Researcher: An asparagine on a helix sits at the heart of this site on a transcription elongation factor from Flavobacteriia. The binder is a nanobody.

The target: MLKINVVNKCEEVIQGSINRYKERVQELSDSLADNDASNDAEDDDGSGELMADFERYNNLKDEHEKLKRAFENISYGSGKTAVTEGALVSTDTNVFLISVSLGELTTDEGDKCFVISSNAPIYEAMKGLTTGDSFTFNGVTRRIIQIN

The starting nanobody: DVQLVESGGGLVNPGGSLRLSCAASGRGFSTKPMGWFRQAPGKEREFVVAISSGGITIDAVSLEGRFTISRDNAKNTVYLQINSLRPEDTAVYYCASMSGRRGRRGDSDTAADYWGQGTLVTVSS

Predicted structure:
């Protein structure tokens, strides 16, 4: 598993989400403008739903833009020898990237990785460990095979 | 499919700097991670540096930050800036596409799917 391929997939996922939210916000903004221009007071329930959706998707867009900035501020460079932010941690069971919270992703090469933040409870169980160390989380013990 | 052509190699004095370019052609360059590798005479090819499609970089620790990768997606070009050149940096430098299908060009230990022909950098001793 190449670290740059995992990082690139993370970028793709984050930017893809931002783009989809932007498109939805634009569609809703256009719908609100059309509804306002029609002066259709009888469809007030529909206009209120449009505004609520607009606010919801705009908040999601803003949240993911913040997520993107957090992701970009992490150092992914070589020389990681312990479980720290920016490390790719290979265990006997799973692979983790210590980054932002994206959950499980699959790279274009077919490799599966859990992308977790340093705030995740499972990170507390592995923080600072090195190759050959083991940790237990929710009753599952894992051994660290490699750190990149 | 991606085609890669390196340029900018040559003879330089120790302590000098050099900028290599890699022109890419083919669909999908702007979405793929790209990298530079090098092969010194009699040595195995080694990783130098990689860059994600969005500009996040990963470098080899042994190179002490002397190698900087960048990309211009509008020009489909990847660059390698090499500073403080040393005689041990003498090698053929290869541009590579890092996100190809594994095994497409052979065995599973291949770091990249597509490779350029290489450009020679010689640092005088």
């Amino acid at each position: 598993m190449l670290k740059i391929n995992v990082v690139n997939k993370c970028e793709e996922v984050i930017q893809g989400s931002i783009n989809r939210y932007k498109e939805r916000v634009q569609e809703l903004s256009d719908s609100l403008a059309d509804n306002d221009a029609s002066n259709d007071a009888e469809d007030d329930d529909g206009s209120g739903e449009l505004m609520a959706d607009f606010e919801r998707y705009n908040n999601l867009k803003d949240e993911h833009e913040k997520l993107k900035r957090a992701f970009e501020n992490i150092s992914y460079g070589s020389g990681k020898t312990a479980v720290t932010e920016g490390a790719l941690v290979s265990t006997d069971t799973n692979v983790f990237l210590i980054s932002v919270s994206l959950g499980e992703l699959t790279t274009d090469e077919g490799d599966k990785c859990f992308v977790i933040s340093s705030n995740a409870p499972i990170y507390e169980a592995m923080k600072g460990l090195t190759t050959g160390d083991s940790f237990t989380f929710n009753g599952v013990t894992r051994r660290i095979i490699q750190i990149n | 499919d991606v085609q890669l052509v390196e340029s900018g190699g040559g003879l330089v004095n120790p302590g000098g700097s050099l900028r290599l370019s890699c022109a890419a052609s083919g669909r999908g360059f702007s979405t793929k991670p790209m990298g530079w590798f090098r092969q010194a005479p009699g040595k195995e090819r080694e990783f130098v540096v990689a860059i994600s499609s969005g500009g996040i970089t990963i470098d080899a620790v042994s190179l002490e930050g002397r190698f900087t990768i960048s990309r211009d997606n509008a020009k489909n070009t990847v660059y390698l800036q090499i500073n403080s050149l040393r005689p041990e940096d003498t090698a053929v430098y290869y541009c590579a596409s890092m996100s190809g299908r594994r095994g497409r060009r052979g065995d599973s230990d291949t770091a990249a799917d597509y490779w350029g022909q290489g450009t020679l950098v010689t640092v005088s001793s």

Modeller: All structures and binding outcomes here are computed estimates, not measurements. Numbering runs sequentially along each chain, not by an antibody scheme. That asparagine is target N8. Every swap is in the nanobody, and each mutant is compared with the baseline, the best design so far.

Researcher: In CDR2, S53 hydrogen-bonds to target N8, the G54 backbone bonds to target E11, and I56 rests against target V7, E11, F71, E72 and Y76. What do S53->R, G54->N and I56->A do?

Modeller: They are predicted to diminish binding sharply, leaving no reliable pose. Alanine probably underfills a largely hydrophobic patch, though the three effects cannot be separated.

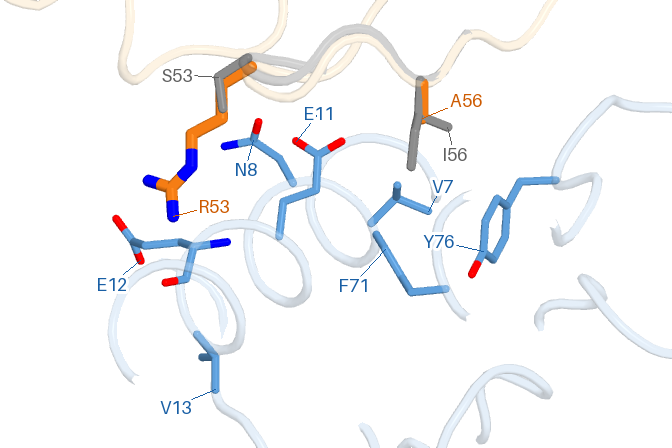
S53->R and I56->A overlaid on the baseline pose near target N8, E11 and Y76, with old side chains gray, new ones orange and target residues blue. In every panel, a dashed line is a polar contact in that particular model; some don't hold up in repeat predictions, and the text doesn't count them.

Researcher: Suppose S53->R comes with I56->P and D59->E. The D59 backbone hydrogen-bonds to target S78.

Modeller: Predicted affinity is far lower, and the placement is uncertain. Proline restricts the backbone and may distort CDR2.

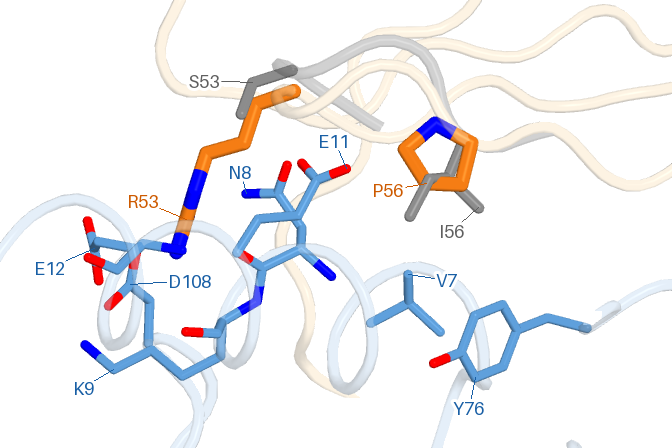
I56->P and S53->R overlaid on the baseline pose near target V7, N8 and Y76.

Researcher: What about P33->N, S53->Y and A111->I? P33, in CDR1, lies against target I4 and N8, while A111, in CDR3, has no lasting contact.

Modeller: This mutant is predicted to impair binding severely, with no dependable pose. Losing proline's compact ring or adding tyrosine's bulk could spoil the fit around target N8.

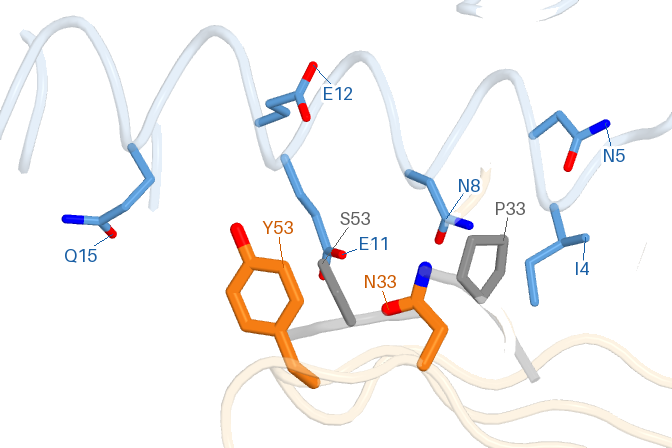
P33->N and S53->Y with target I4, N8 and E11.

Researcher: G55 grazes target E11 beside G54's bond, and R102 in CDR3 forms a salt bridge with target D111. How do G54->L, G55->Q and R102->L fare?

Modeller: Predicted affinity is much lower, and no clear pose emerges. The glycines may allow a turn that other residues strain, and leucine cannot form the salt bridge.

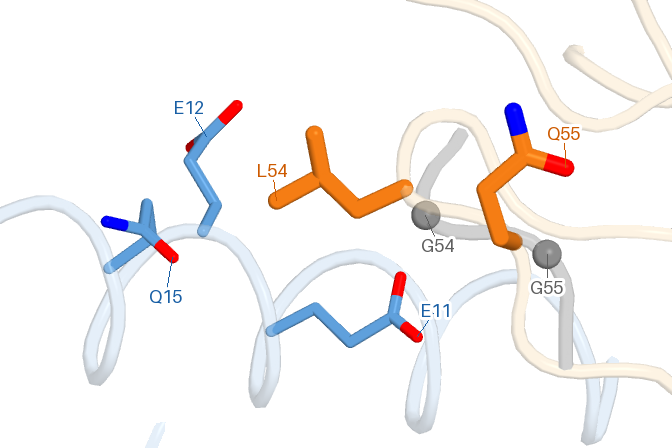
G54->L and G55->Q with target E11, E12 and Q15.

Researcher: Consider P33->H, S52->Y and I58->Y. In CDR2, S52 touches target N8 and hydrogen-bonds to target E11, while I58 meets target K3, I4 and Y76.

Modeller: Together they are predicted to diminish binding greatly. The pose is unresolved, but three aromatic rings plausibly crowd the target helix.

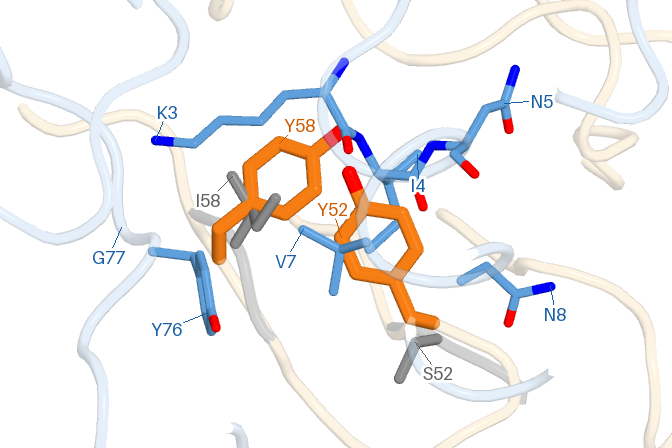
I58->Y and S52->Y overlaid on the baseline pose near target I4, N8 and Y76.

Researcher: And I58->F, D59->Y and G100->Q? G100, in CDR3, only brushes target E109.

Modeller: Predicted affinity is far lower, without a trustworthy pose. Position 58 may lack room for a ring, although neither mutant isolates that swap.

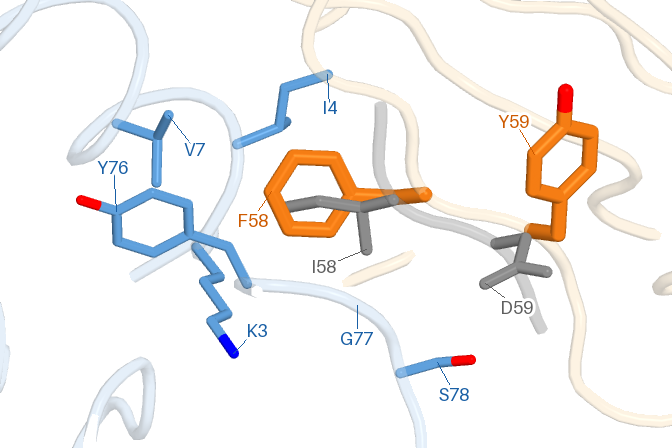
I58->F and D59->Y with target K3, I4, Y76 and S78.

Researcher: What if G54->R, facing target E11, joins T110->S and A111->S, at CDR3 positions without steady contacts?

Modeller: That is predicted to impair binding heavily, and the nanobody finds no definite position. Only G54 touches the target, making it the likeliest cause. Glycine's flexibility may matter more than a charge complementary to target E11.

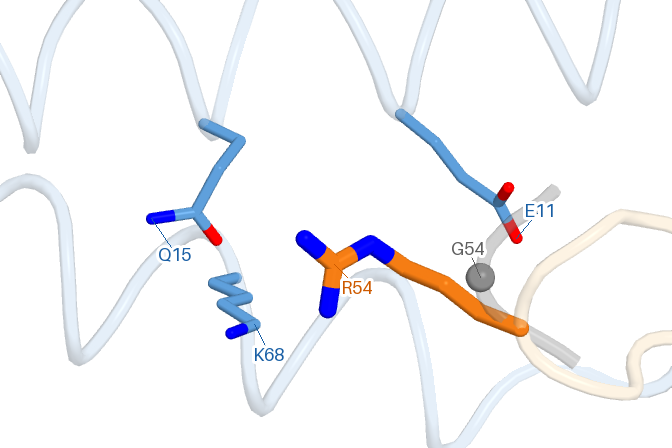
G54->R with target E11, Q15 and K68.

Researcher: What does S52->R do alone, replacing the serine that meets target N8 and E11?

Modeller: Predicted affinity is much lower, with no reliable pose, and here one swap is responsible. Serine probably fits a tight space where its short hydroxyl reaches target E11 and arginine is too long.

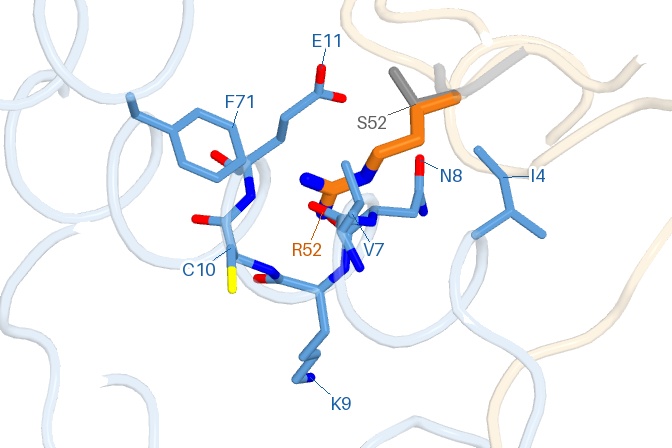
S52->R overlaid on the baseline pose near target V7, N8 and E11.

Researcher: How about P33->G, I56->L and A111->V, changing the proline on target I4 and the isoleucine on the hydrophobic patch?

Modeller: They are predicted to diminish binding steeply, leaving the pose in doubt. Glycine may loosen CDR1, and leucine, though equally large, branches differently from isoleucine and may fit less well.

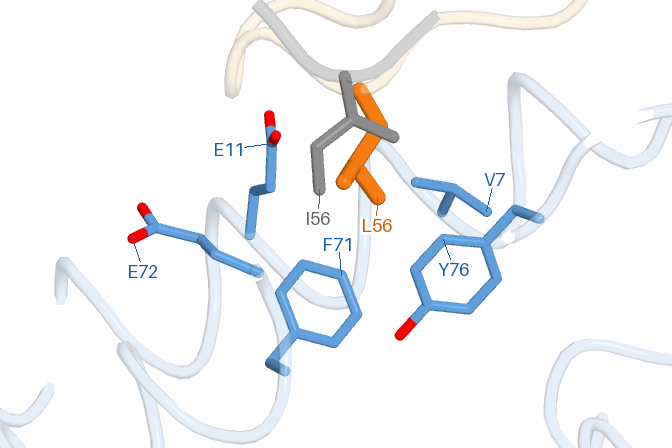
I56->L overlaid on the baseline pose near target V7, F71 and Y76.

Researcher: Take P33->S and I56->T at those same contacts, plus G54->L beside target E11.

Modeller: Again predicted affinity is far lower, and the placement is unclear. Threonine keeps isoleucine's branching but is smaller and polar, which may weaken packing. Either other swap could also contribute.

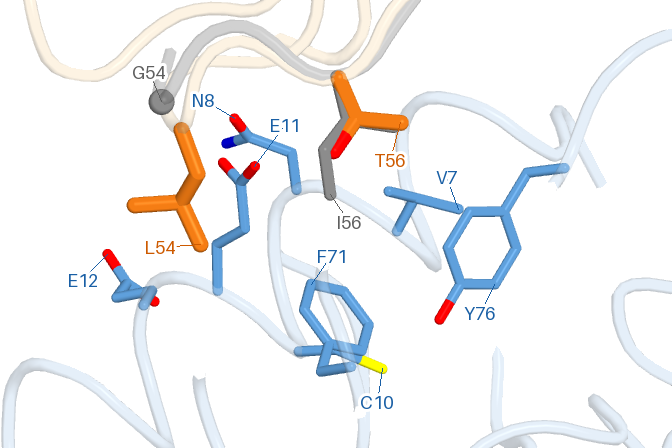
I56->T and G54->L overlaid on the baseline pose near target V7, E11 and F71.

Researcher: S53->P, G54->K and D59->S all replace residues whose backbones bond to the target, at N8, E11 and S78 respectively. What follows?

Modeller: The mutant is predicted to impair binding severely, with no settled pose. Backbone bonds depend on loop shape, which gaining proline or losing glycine could alter. Proline also has no amide hydrogen to donate.

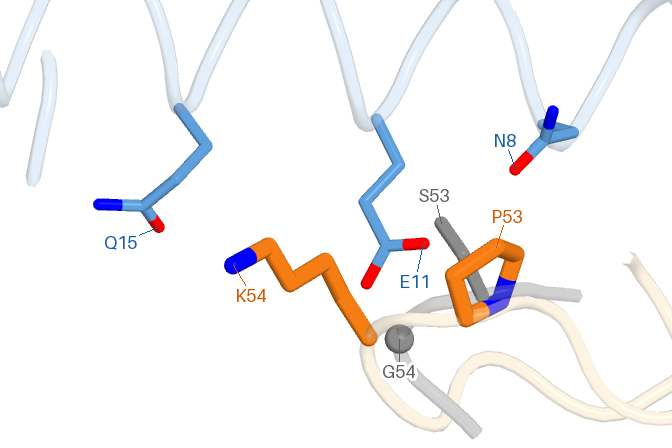
S53->P and G54->K with target N8, E11 and Q15.

Researcher: What of S52->L and G55->R, both at target E11, with R102->M at the salt bridge to target D111?

Modeller: Predicted affinity is much lower, so the starting design remains the baseline. No contacts can be assigned reliably, but leucine lacks serine's hydroxyl and methionine lacks arginine's charge, probably costing both polar links.

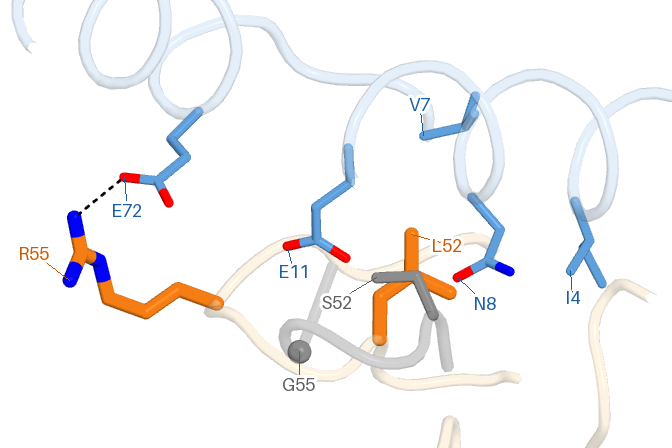
S52->L and G55->R with target N8, E11 and E72.

Researcher: Now S53->R, R104->Y and D107->E. S53 bonds to target N8, and neither CDR3 residue has a steady partner.

Modeller: This combination is predicted to boost binding and becomes the baseline. R53 keeps the backbone bond to target N8, lies along target N8, E11 and E12, and forms a salt bridge with E12. Y104 and E107 make no lasting contact, so R53 is the likely contributor, though it is not isolated. The earlier mutants carrying it may have suffered from their other swaps.

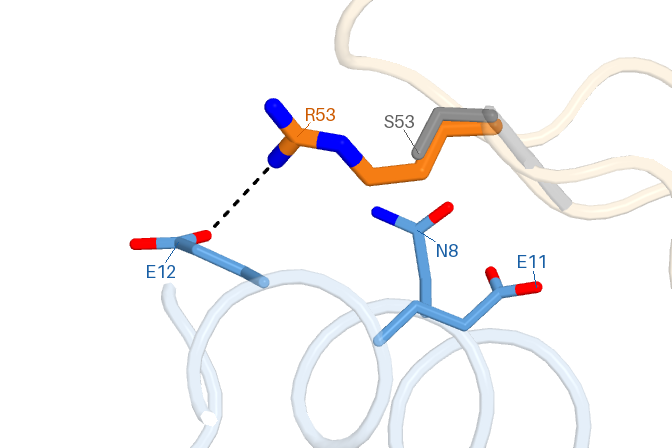
S53->R with target N8, E11 and E12.

Researcher: Within CDR3, what do R101->H, Y104->I and R105->G do? R105 skims target M1, and the other two have no steady contact.

Modeller: Predicted affinity is higher, and all three carry forward. H101 just reaches target E109, while I104 and G105 have no stable partner. These contacts do not explain the gain.

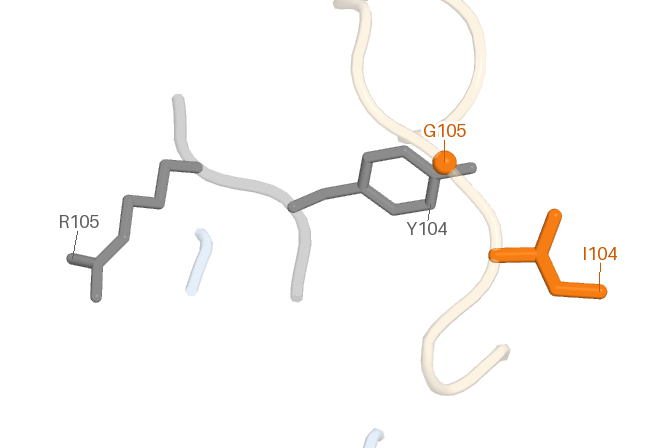
R105->G and Y104->I, with the old binder overlaid on the new pose and no target residue close enough to draw.

Researcher: Suppose R53->S, H101->R and E107->D restore three starting residues. R53 bridges to target E12, H101 grazes target E109, and E107 has no regular partner.

Modeller: That is predicted to diminish binding, so the baseline stands. S53 bonds to target N8, but the salt bridge is gone, and R101 and D107 make no steady contact. Although S52 regains packing against target N8 and framework V61 against target G79, losing R53's contacts probably outweighs that.

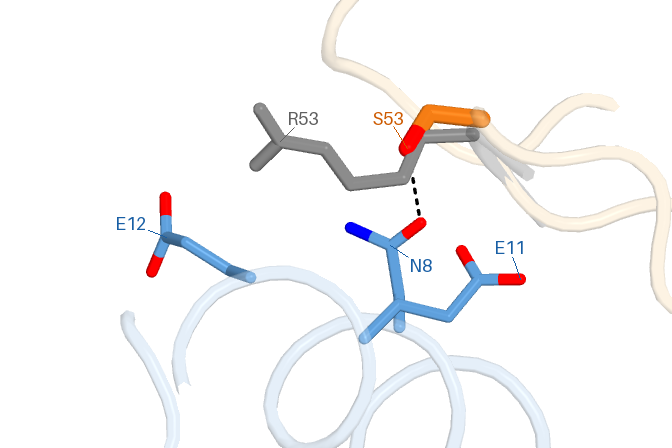
R53->S with target N8, E11 and E12.

Researcher: And S52->Y, G54->E and H101->R? S52 and G54 both hydrogen-bond to target E11, and H101 lightly touches target E109.

Modeller: Predicted affinity is far lower, with no credible pose. Tyrosine may crowd position 52, while glutamate could strain the turn and repel target E11.

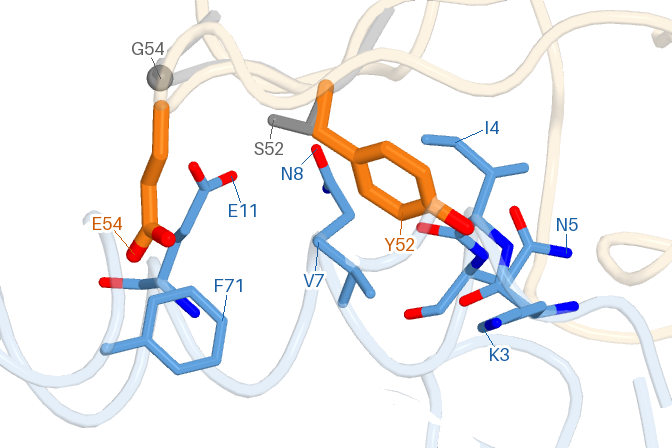
S52->Y and G54->E overlaid on the baseline pose near target V7, N8 and E11.

Researcher: What about H101->F alone, replacing the histidine that brushes target E109?

Modeller: It is predicted to improve binding and joins the baseline. F101 rests on target L2, and its backbone hydrogen-bonds to target N5. R102 recovers its salt bridge to target D111, absent in the previous baseline, while P33 loses contact with target I4. The nonpolar ring probably suits the leucine and helps seat CDR3.

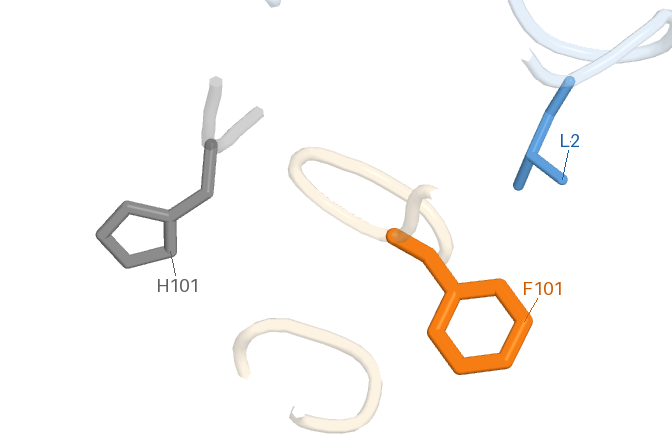
H101->F beside target L2, with the old binder overlaid on the new pose.

Researcher: How do I56->K, G100->R and F101->M fare? I56 now meets target V7, F71 and Y76, the G100 backbone bonds to target E109, and F101 engages target L2 and N5.

Modeller: They are predicted to impair binding greatly, leaving no convincing pose, and none is kept. Lysine would put a charge on a hydrophobic patch, and the other swaps may unseat CDR3.

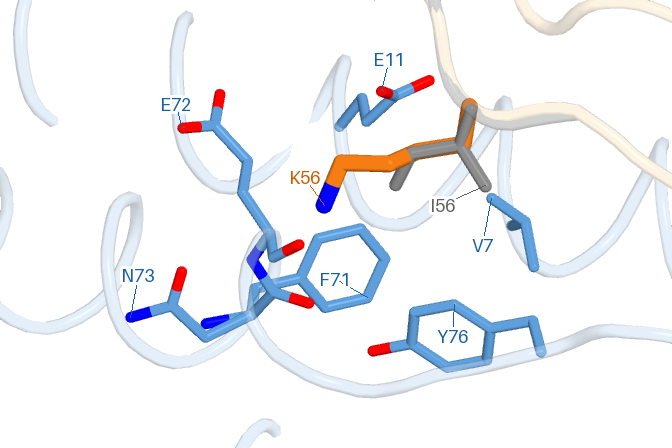
I56->K overlaid on the baseline pose near target V7, F71 and Y76.

Researcher: Which design is best overall?

Modeller: The one carrying S53->R, R101->F, R104->I, R105->G and D107->E. Its predicted affinity is far higher than the starting design's, and its interface is modelled with confidence.

Its sequence: DVQLVESGGGLVNPGGSLRLSCAASGRGFSTKPMGWFRQAPGKEREFVVAISRGGITIDAVSLEGRFTISRDNAKNTVYLQINSLRPEDTAVYYCASMSGFRGIGGESDTAADYWGQGTLVTVSS

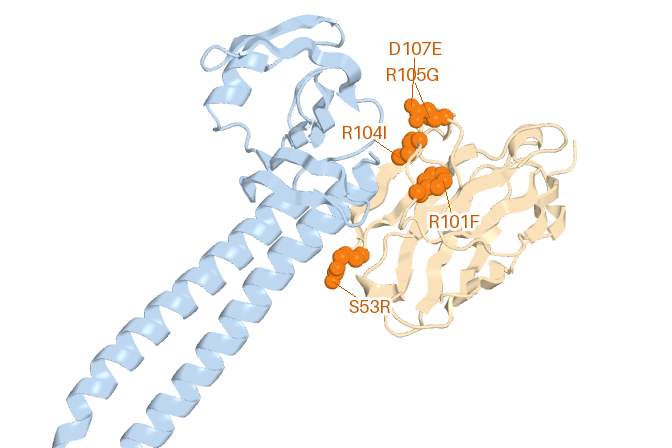
The whole final complex, with the target pale blue, the binder pale orange and side chains that differ from the start as orange spheres.

Researcher: What does this target want from a binder?

Modeller: The predictions favor a close polar fit between CDR2 and the target helix: a small hydroxyl at binder position 52 and glycine at 54 for target E11, and arginine at 53 to hold target N8 and reach E12. The nanobody's T31 backbone and P33 also meet target N8.

Beside that, they favor nonpolar packing, with isoleucine at 56 on target V7, F71 and Y76, isoleucine at 58 on target K3 and I4, and A50 and M98 on target I4. In CDR3, phenylalanine at 101 suits target L2 and is the only gain traced to a single swap, while G100 and positively charged R102 engage the target's acidic E109 and D111.

They disfavor bulk at binder position 52 most directly. Replacing P33, G54 or I56, or putting a ring at 58, also looks risky, though that evidence comes only from combined swaps.